# Side-chain changes in a minibinder against a DUF4440 protein

The target was a DUF4440 domain-containing protein from Bacillota.

Target sequence: MKEKILTLEKNLYKLEYISNKEWLEKIIDNNFSECGKSGYLFYKKDTIESLLECTEDRPIKIYNYEYKKIDEKTYLVHYITKSQDKIYYRTSIWINNLELKLLYHQATEFHEKIDLIEY

Starting binder sequence: MTPAEREALHERVRRKARRFGASGIIPEPSDEVIDRMILAFDDVAAEGLDAASLDDYVVDRLLEILRRRLPEEQYEEAARAVAVMGDRAQF

The predicted pose of the binder on its target:
């Protein structure tokens, strides 16, 4: 599960995956919400519509990946991404009812100095 | 940029700004602010950047141009709209 979720998180930054509406509809929960780099709250429909308009890969690497099963069906992950001269601390909640789906994502600009370990 | 590509970009900017305003993600920007945003997209294109990409560098450049040209209240209105249009606004 740890490696499966890490792969899904990586794929969310790849044009090959985010250009595929069927894949996005499959992996994003109907109750999904996110507050990402922009600082605005988006829901499933708006997030998918915006992702489908992307034209390039997002050249990011995942650092300091942390994984925790918090109950029978719920997974909490944290990781760090770097963009230009800023770093972002990220949190995702995945729910595995019948299928594994992304329920929530948060990105917050990170101001602490930390060693980055690529995953 | 061709005249057709420029017009397509302008229509995309108007559509996205109004869509996110109507959905309540941001307060709907005024038509005046949308027109001023469109001029900033033209300036980014004139600098040789791919204004249609809406990547982080393009977004930062748009915001820098708009900050210099708009009074604070209109800048904040435009900045909210630009922030949600970027390819990197989600995640």
């Amino acid at each position: 599960m740890k490696e499966k979720i890490l792969t899904l998180e990586k794929n969310l930054y790849k044009l090959e995956y985010i250009s595929n509406k069927e894949w996005l509809e499959k992996i994003i929960d109907n109750n999904f919400s996110e507050c990402g780099k922009s600082g605005y709250l988006f829901y499933k429909k708006d997030t998918i519509e915006s992702l489908l308009e992307c034209t390039e890969d997002r050249p990011i690497k995942i650092y300091n990946y942390e994984y925790k099963k918090i109950d029978e069906k719920t997974y909490l992950v944290h990781y760090i991404t770097k963009s230009q001269d800023k770093i972002y601390y990220r949190t995702s909640i995945w729910i595995n009812n019948l299928e594994l789906k992304l329920l929530y994502h948060q990105a917050t600009e990170f101001h602490e100095k930390i060693d980055l370990i690529e995953y | 940029m061709t005249p057709a590509e420029r017009e397509a970009l302008h229509e995309r900017v108007r559509r996205k700004a109004r869509r996110f305003g109507a959905s309540g993600i941001i307060p709907e920007p005024s038509d005046e602010v949308i027109d001023r945003m469109i001029l900033a997209f033209d300036d980014v294109a004139a600098e040789g950047l791919d204004a249609a990409s809406l990547d982080d560098y393009v977004v930062d450049r748009l915001l820098e141009i708009l900050r210099r040209r708009l009074p604070e209240e209109q800048y904040e209105e435009a900045a909210r709209a630009v922030a949600v249009m970027g390819d990197r606004a989600q995640f």

All structures and effects on binding described here were predicted by computer, not measured.

## Arg19 to Ala, Phe20 to Leu and Phe91 to Met

The combination of Arg19 to Ala, Phe20 to Leu and Phe91 to Met merited a look, because it was predicted to impair binding. Arg19 had formed salt bridges with target Glu49 and Glu53, Phe20 had rested on target Phe42, and Phe91 had lain against a largely hydrophobic patch including target Leu12, Tyr13 and Phe32. The variant could not be placed reliably, and no single change could be blamed.

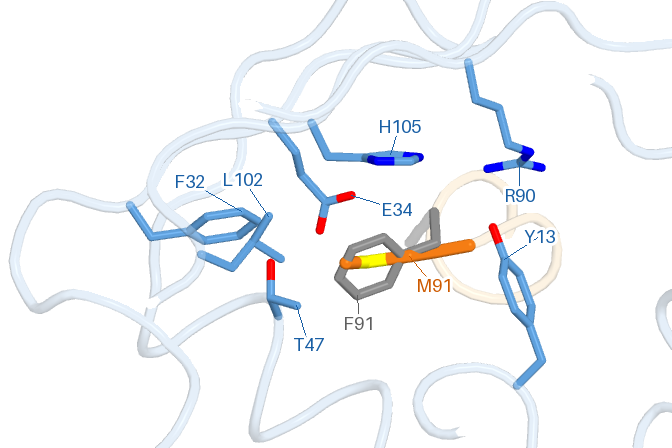
Phe91 to Met near target Tyr13, Phe32 and His105, with the old side chain gray, the new one orange and target residues blue. In every panel, a dashed line is a polar contact in that particular model; the text goes by what most predictions agree on, which may be fewer bonds.

## Ala89 to Gly

For Ala89 to Gly, the predicted verdict was an impaired binder. Ala89 had made no lasting target contact, so lost contacts did not explain the variant's uncertain placement. Glycine may have loosened the binder's fourth helix.

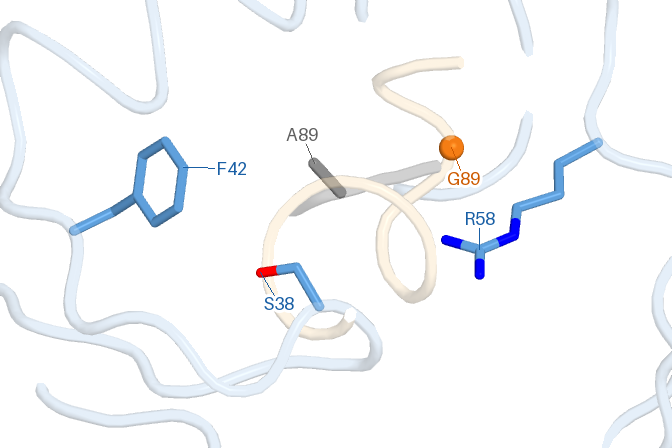
Ala89 to Gly, overlaid on the earlier pose, near target Ser38, Phe42 and Arg58.

## Ser23 to Lys

Ser23 to Lys weakened predicted binding. The serine, in the first helix, had only grazed target Asp46. Lysine offered a complementary charge, yet no dependable complex emerged, perhaps because the site lacked room.

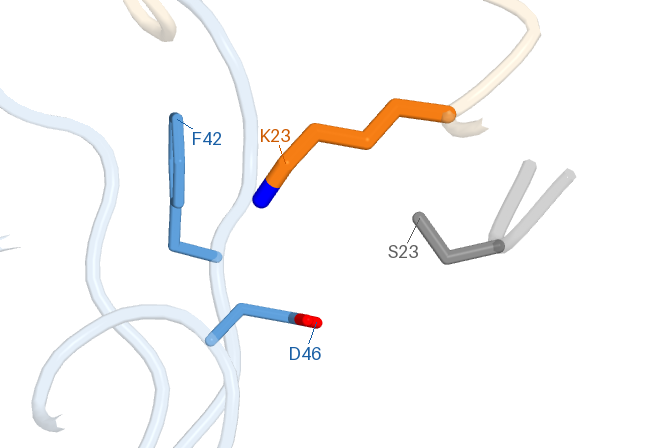
Ser23 to Lys, overlaid on the earlier pose, near target Phe42 and Asp46.

## Arg15 to Gln, Asp87 to Leu and Gln90 to Leu

The mutant carrying Arg15 to Gln, Asp87 to Leu and Gln90 to Leu was classed as reducing predicted affinity. Arg15 and Gln90 had touched the target lightly, and Asp87 not consistently. The variant had no trustworthy binding mode, which these faint contacts did little to explain.

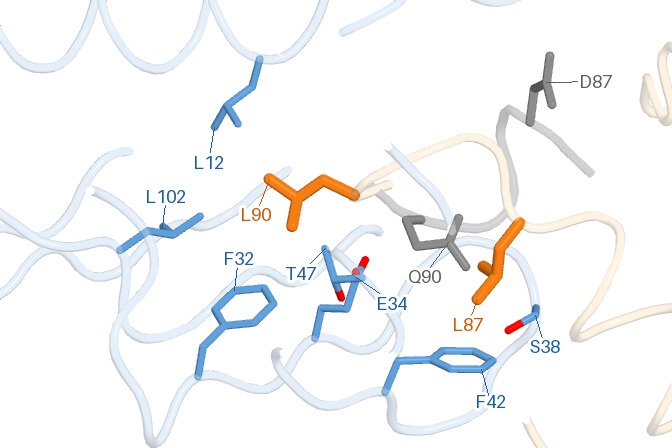
Gln90 to Leu and Asp87 to Leu near target Glu34, Ser38 and Phe42.

## Gln90 to Arg

Gln90 to Arg deserved attention, because it impaired modelled binding. Near the binder's C-terminus, the glutamine had brushed target Glu34, Leu51 and Arg58. Repulsion from that target arginine was possible, but the variant's position was too uncertain to tell.

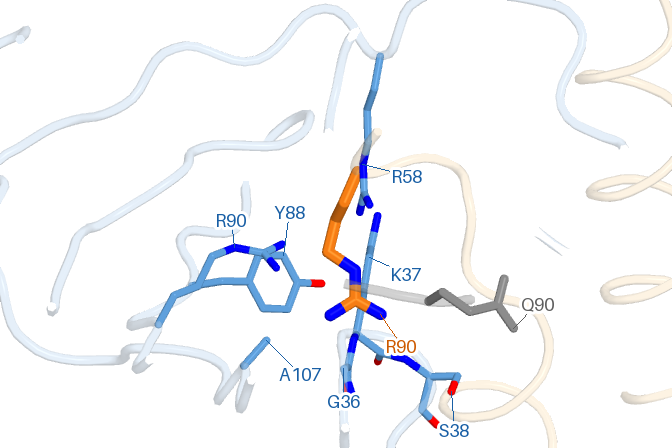
Gln90 to Arg, overlaid on the earlier pose, near target Lys37, Arg58 and Arg90.

## Arg19 to Ile

The Arg19 to Ile variant was judged a poorer binder in the prediction. From the first helix, arginine had paired with target Glu49 and Glu53. Isoleucine could offer these carboxylates neither charge nor a hydrogen bond, a likely reason that no convincing complex was found.

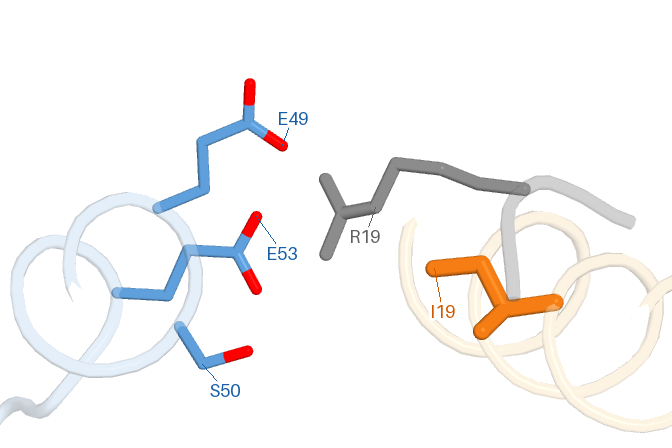
Arg19 to Ile, overlaid on the earlier pose, near target Glu49, Ser50 and Glu53.

## Asp56 to Glu

Asp56 to Glu was predicted to weaken binding. The aspartate, in the third helix, had formed a salt bridge with target Lys37. Glutamate kept the charge but left the placement unresolved, suggesting that side-chain length mattered too.

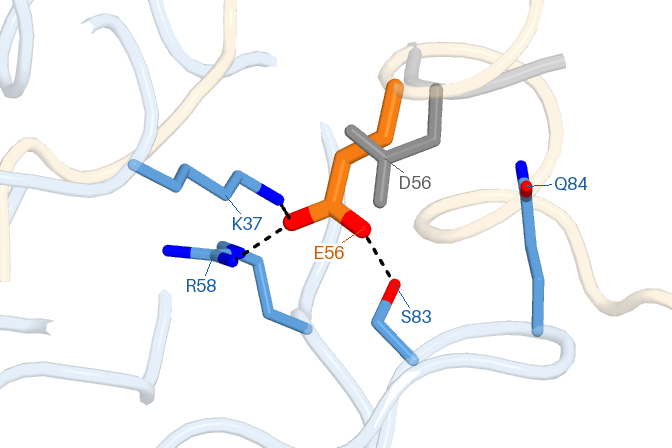
Asp56 to Glu near target Lys37, Ser83 and Gln84.

## Tyr57 to Arg

The Tyr57 to Arg mutant was classed as enhancing predicted affinity. In the third helix, tyrosine had scarcely reached target Gln84, whereas arginine made a backbone hydrogen bond with it. Binder Asp87 also gained a hydrogen bond to the backbone of target Ser38. The flexible, polar side chain may have seated the binder better against these loops. This variant became the parent sequence.

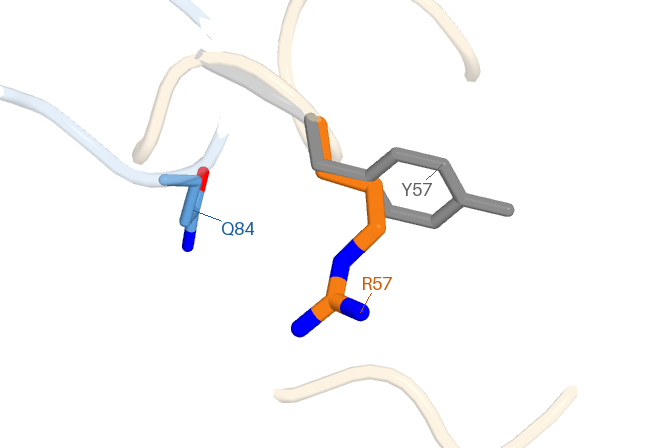
Tyr57 to Arg beside target Gln84, with the old binder overlaid on the new pose.

## Phe91 to Ala

Phe91 to Ala was of interest, because it left predicted binding about level with the parent sequence. The terminal ring had contacted target Leu12, Tyr13, Glu34 and His105, while alanine reached only Leu12. Binder Lys16 also traded its salt bridge with target Glu53 for simple packing. The ring apparently contributed less than its contacts implied. The change was not kept.

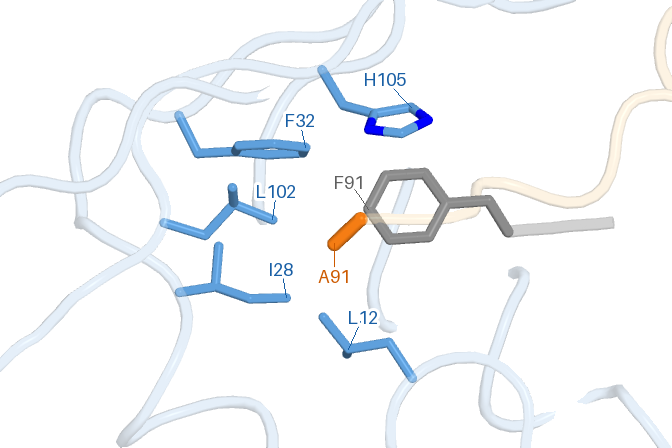
Phe91 to Ala near target Leu12, Phe32 and His105, with the old binder overlaid on the new pose.

## Arg15 to Asn, Ile26 to Trp and Asp55 to Tyr

For Arg15 to Asn, Ile26 to Trp and Asp55 to Tyr together, the predicted verdict was a severely impaired binder. In the parent sequence, Arg15 had paired with target Glu53, Ile26 had leaned on target Tyr40, and Asp55 had hydrogen-bonded to target Gln84. Lost charges or bulky rings in the binder's loops could each have accounted for the lack of a reliable complex.

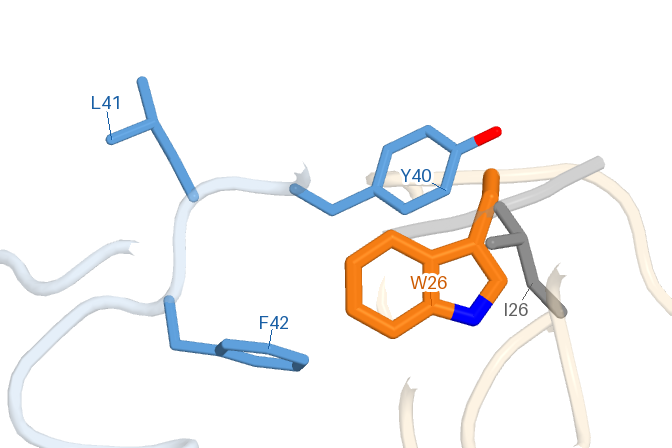
Ile26 to Trp near target Tyr40, Leu41 and Phe42.

## Ile25 to Leu, Val84 to Leu and Phe91 to Gln

Ile25 to Leu, Val84 to Leu and Phe91 to Gln greatly weakened predicted binding, and the variant found no settled position. Ile25 had packed against target Phe42 and Asp46, and Val84 against target Tyr40 and Phe42. Since the ring of binder Phe91 had seemed dispensable, suspicion fell on the shape of the leucines, although neither was tested alone.

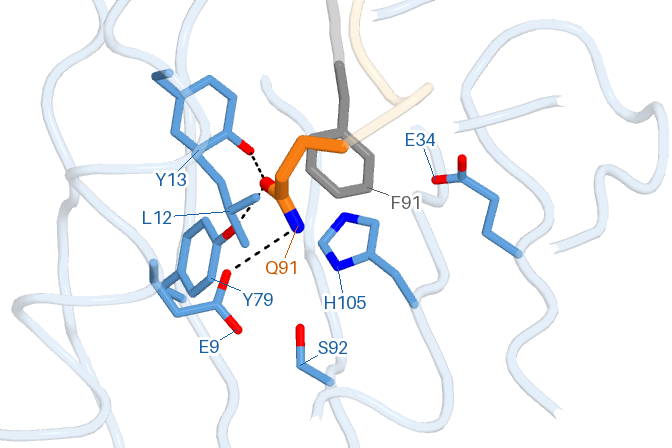
Phe91 to Gln near target Leu12, Tyr13, Glu34 and His105.

## Phe20 to Tyr, Ile26 to Val and Phe91 to Arg

The mutant combining Phe20 to Tyr, Ile26 to Val and Phe91 to Arg was classed as strongly enhancing predicted affinity. Tyr20 gave up the contact with target Phe42, and Val26 preserved the one with target Tyr40. Arg91 left target Leu12 and Tyr13 but stayed against Glu34 and His105. It added a salt bridge to Glu34 and backbone hydrogen bonds with target Arg58 and Arg90, despite the latter's like charge.

Elsewhere, binder Arg88 gained a hydrogen bond to target Thr47, and binder Gln90 replaced Gly86 in a backbone hydrogen bond with target Lys37. Binder Lys16 lost its salt bridge. Polar anchoring of the C-terminus was a plausible explanation, but the credit belonged to the changes as a set. All three entered the parent sequence.

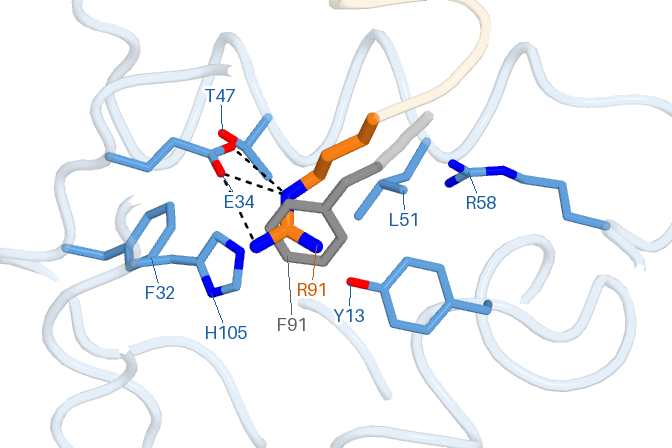
Phe91 to Arg near target Glu34, Arg58 and His105.

## Arg19 to Gln, Ala89 to Gly and Arg91 to Asn

The set of Arg19 to Gln, Ala89 to Gly and Arg91 to Asn merited a look, because it sharply impaired predicted binding. Gln19 made a hydrogen bond to target Glu49 in place of the salt bridges, while Gly89 and Asn91 only skimmed the target. The binder shifted, and its Arg88 came away from target Phe42. Losing the terminal pairing with target Glu34 may have contributed, as may a more flexible helix.

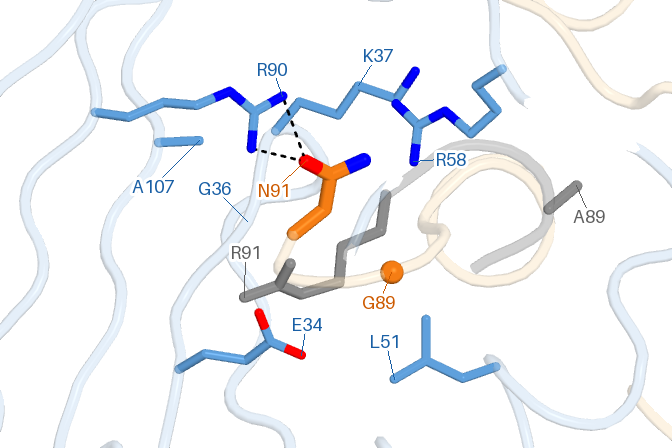
Arg91 to Asn and Ala89 to Gly near target Glu34, Lys37 and Arg58.

## Ser23 to Val

For Ser23 to Val, the predicted verdict was a much poorer binder. Both residues just reached target Asp46, so the local contacts explained little. Farther away, binder Arg91 gained a salt bridge with target Glu9, but binder Asp87, Arg88 and Gln90 lost interactions with target Phe42, Thr47 and Lys37, respectively. Together with the lysine result, this suggested a need for a small polar residue.

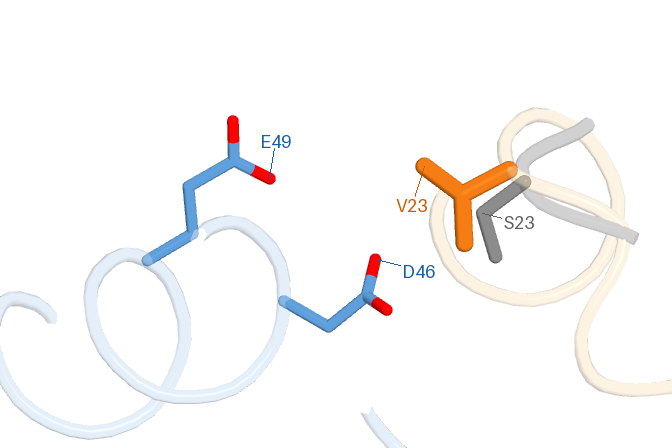
Ser23 to Val near target Asp46 and Glu49.

## Ile25 to Phe

Ile25 to Phe weakened modelled binding. This loop residue abandoned target Phe42 and Asp46 for Tyr43, and a new hydrogen bond from binder Tyr20 to target Glu53 did not compensate. The ring probably could not fit where isoleucine had sat.

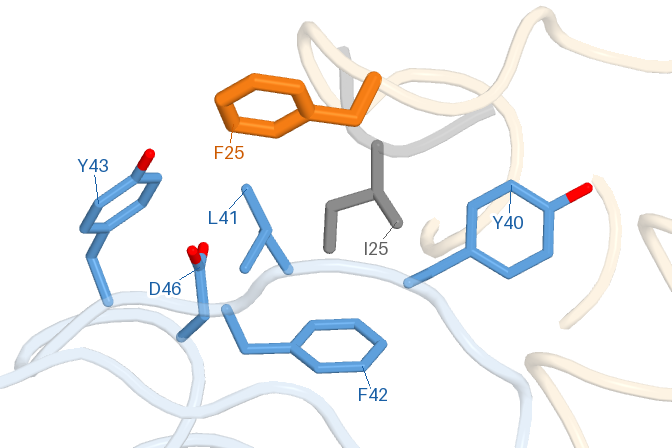
Ile25 to Phe near target Phe42, Tyr43 and Asp46.

## Arg91 to His

The Arg91 to His mutant was classed as strongly reducing predicted affinity. Histidine settled against target Tyr13, giving up the salt bridge to target Glu34 and the backbone hydrogen bonds. Binder Arg88 lost its own pairing with Glu34, and both it and binder Asp87 left target Phe42. This isolated change suggested that arginine's reach and charge helped hold the neighbouring helix in place.

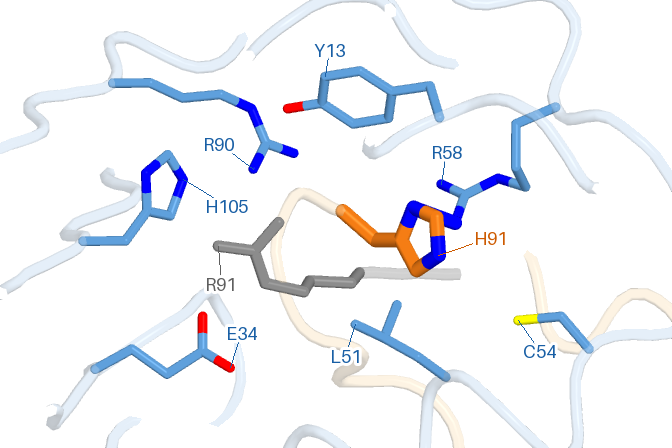
Arg91 to His near target Tyr13, Glu34 and His105.

## Arg19 to His, Ala83 to Leu and Arg88 to Leu

The combination of Arg19 to His, Ala83 to Leu and Arg88 to Leu deserved attention, because it left predicted binding essentially unmoved. His19 hydrogen-bonded to target Glu49, and Leu83, like alanine, hardly met target Ser38. Leu88 kept the packing against target Phe42 and Ser50 without arginine's polar bonds. Binder Arg91 lost some packing, while binder Lys16 regained its salt bridge to target Glu53, perhaps standing in for binder Arg19. The parent sequence was retained.

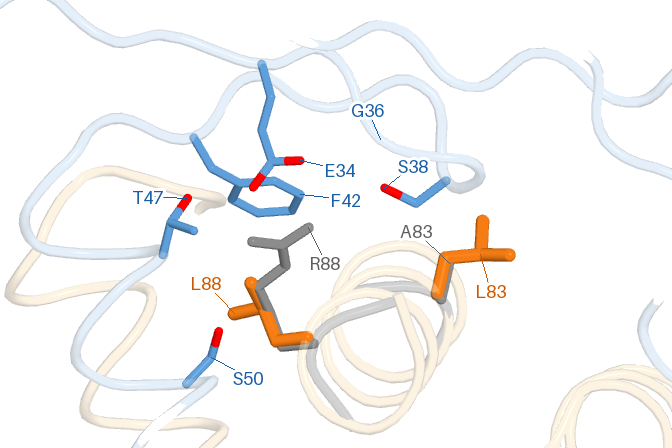
Arg88 to Leu and Ala83 to Leu near target Ser38, Phe42 and Ser50.

## Val26 to Ile, Asp56 to Phe and Arg57 to Asn

For Val26 to Ile, Asp56 to Phe and Arg57 to Asn, the predicted verdict was a greatly impaired binder. Ile26 still met target Tyr40, but Asn57 largely withdrew from target Gln84. Asp56 had made a salt bridge with target Lys37 and hydrogen bonds with target Ser83, Gln84 and Tyr88, whereas phenylalanine merely rested against Lys37 and Tyr88. Binder Asp55 and Asp60 picked up bonds to Ser83 and Lys37. Loss of the original network was the likeliest cause, though it was not isolated.

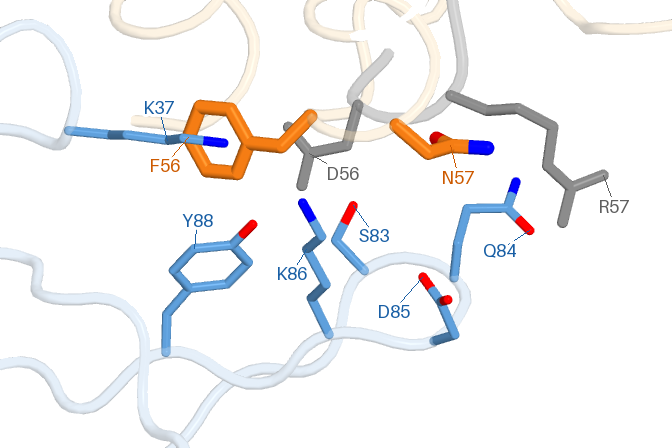
Asp56 to Phe and Arg57 to Asn near target Lys37, Gln84 and Tyr88.

## Arg19 to Ala, Tyr20 to Phe and Gly86 to Val

Arg19 to Ala, Tyr20 to Phe and Gly86 to Val greatly weakened predicted binding, leaving no credible placement. Alanine removed the pairing with target Glu49 and Glu53, and valine may have crowded target Lys37, which glycine had just touched. Tyr20 had had no stable target contact. The separate effects remained unknown.

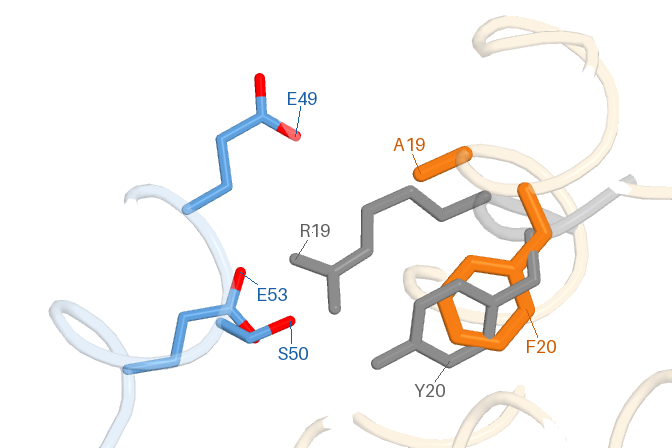
Arg19 to Ala and Tyr20 to Phe near target Glu49, Ser50 and Glu53.

## What the predictions favored

The best design carried Phe20 to Tyr, Ile26 to Val, Tyr57 to Arg and Phe91 to Arg. It was predicted to bind far better than the starting sequence, with a confidently modelled interface.

Final binder sequence: MTPAEREALHERVRRKARRYGASGIVPEPSDEVIDRMILAFDDVAAEGLDAASLDDRVVDRLLEILRRRLPEEQYEEAARAVAVMGDRAQR

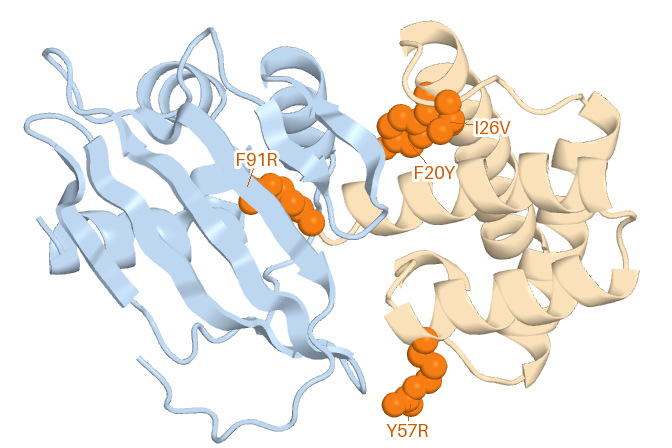
The whole final complex, with the target pale blue, the binder pale orange and side chains that differ from the start as orange spheres.

The predictions favored compact, branched hydrophobic residues at binder positions 25, 26 and 84, against target Tyr40 and Phe42, with polar anchors around them. Binder Asp56 supplied a short carboxylate to target Lys37, Ser83 and Tyr88, flanked by binder Asp55 and Arg57 at target Gln84. Binder Asp87 bonded to the target's Lys37–Ser38 loop, and binder Arg91 supplied a long, positive side chain to target Glu34. Facing target Glu49 and Glu53, binder Arg15 and Arg19 provided complementary charge. Histidine at binder position 19 and leucine at 88 were tolerated within one combination.

The predictions disfavored enlarging binder Ser23, lengthening Asp56, or placing isoleucine at 19, phenylalanine at 25, glycine at 89, arginine at 90 or histidine at 91. Matching the target's charge or hydrophobicity appeared useful only where the side chain's length and shape also fitted.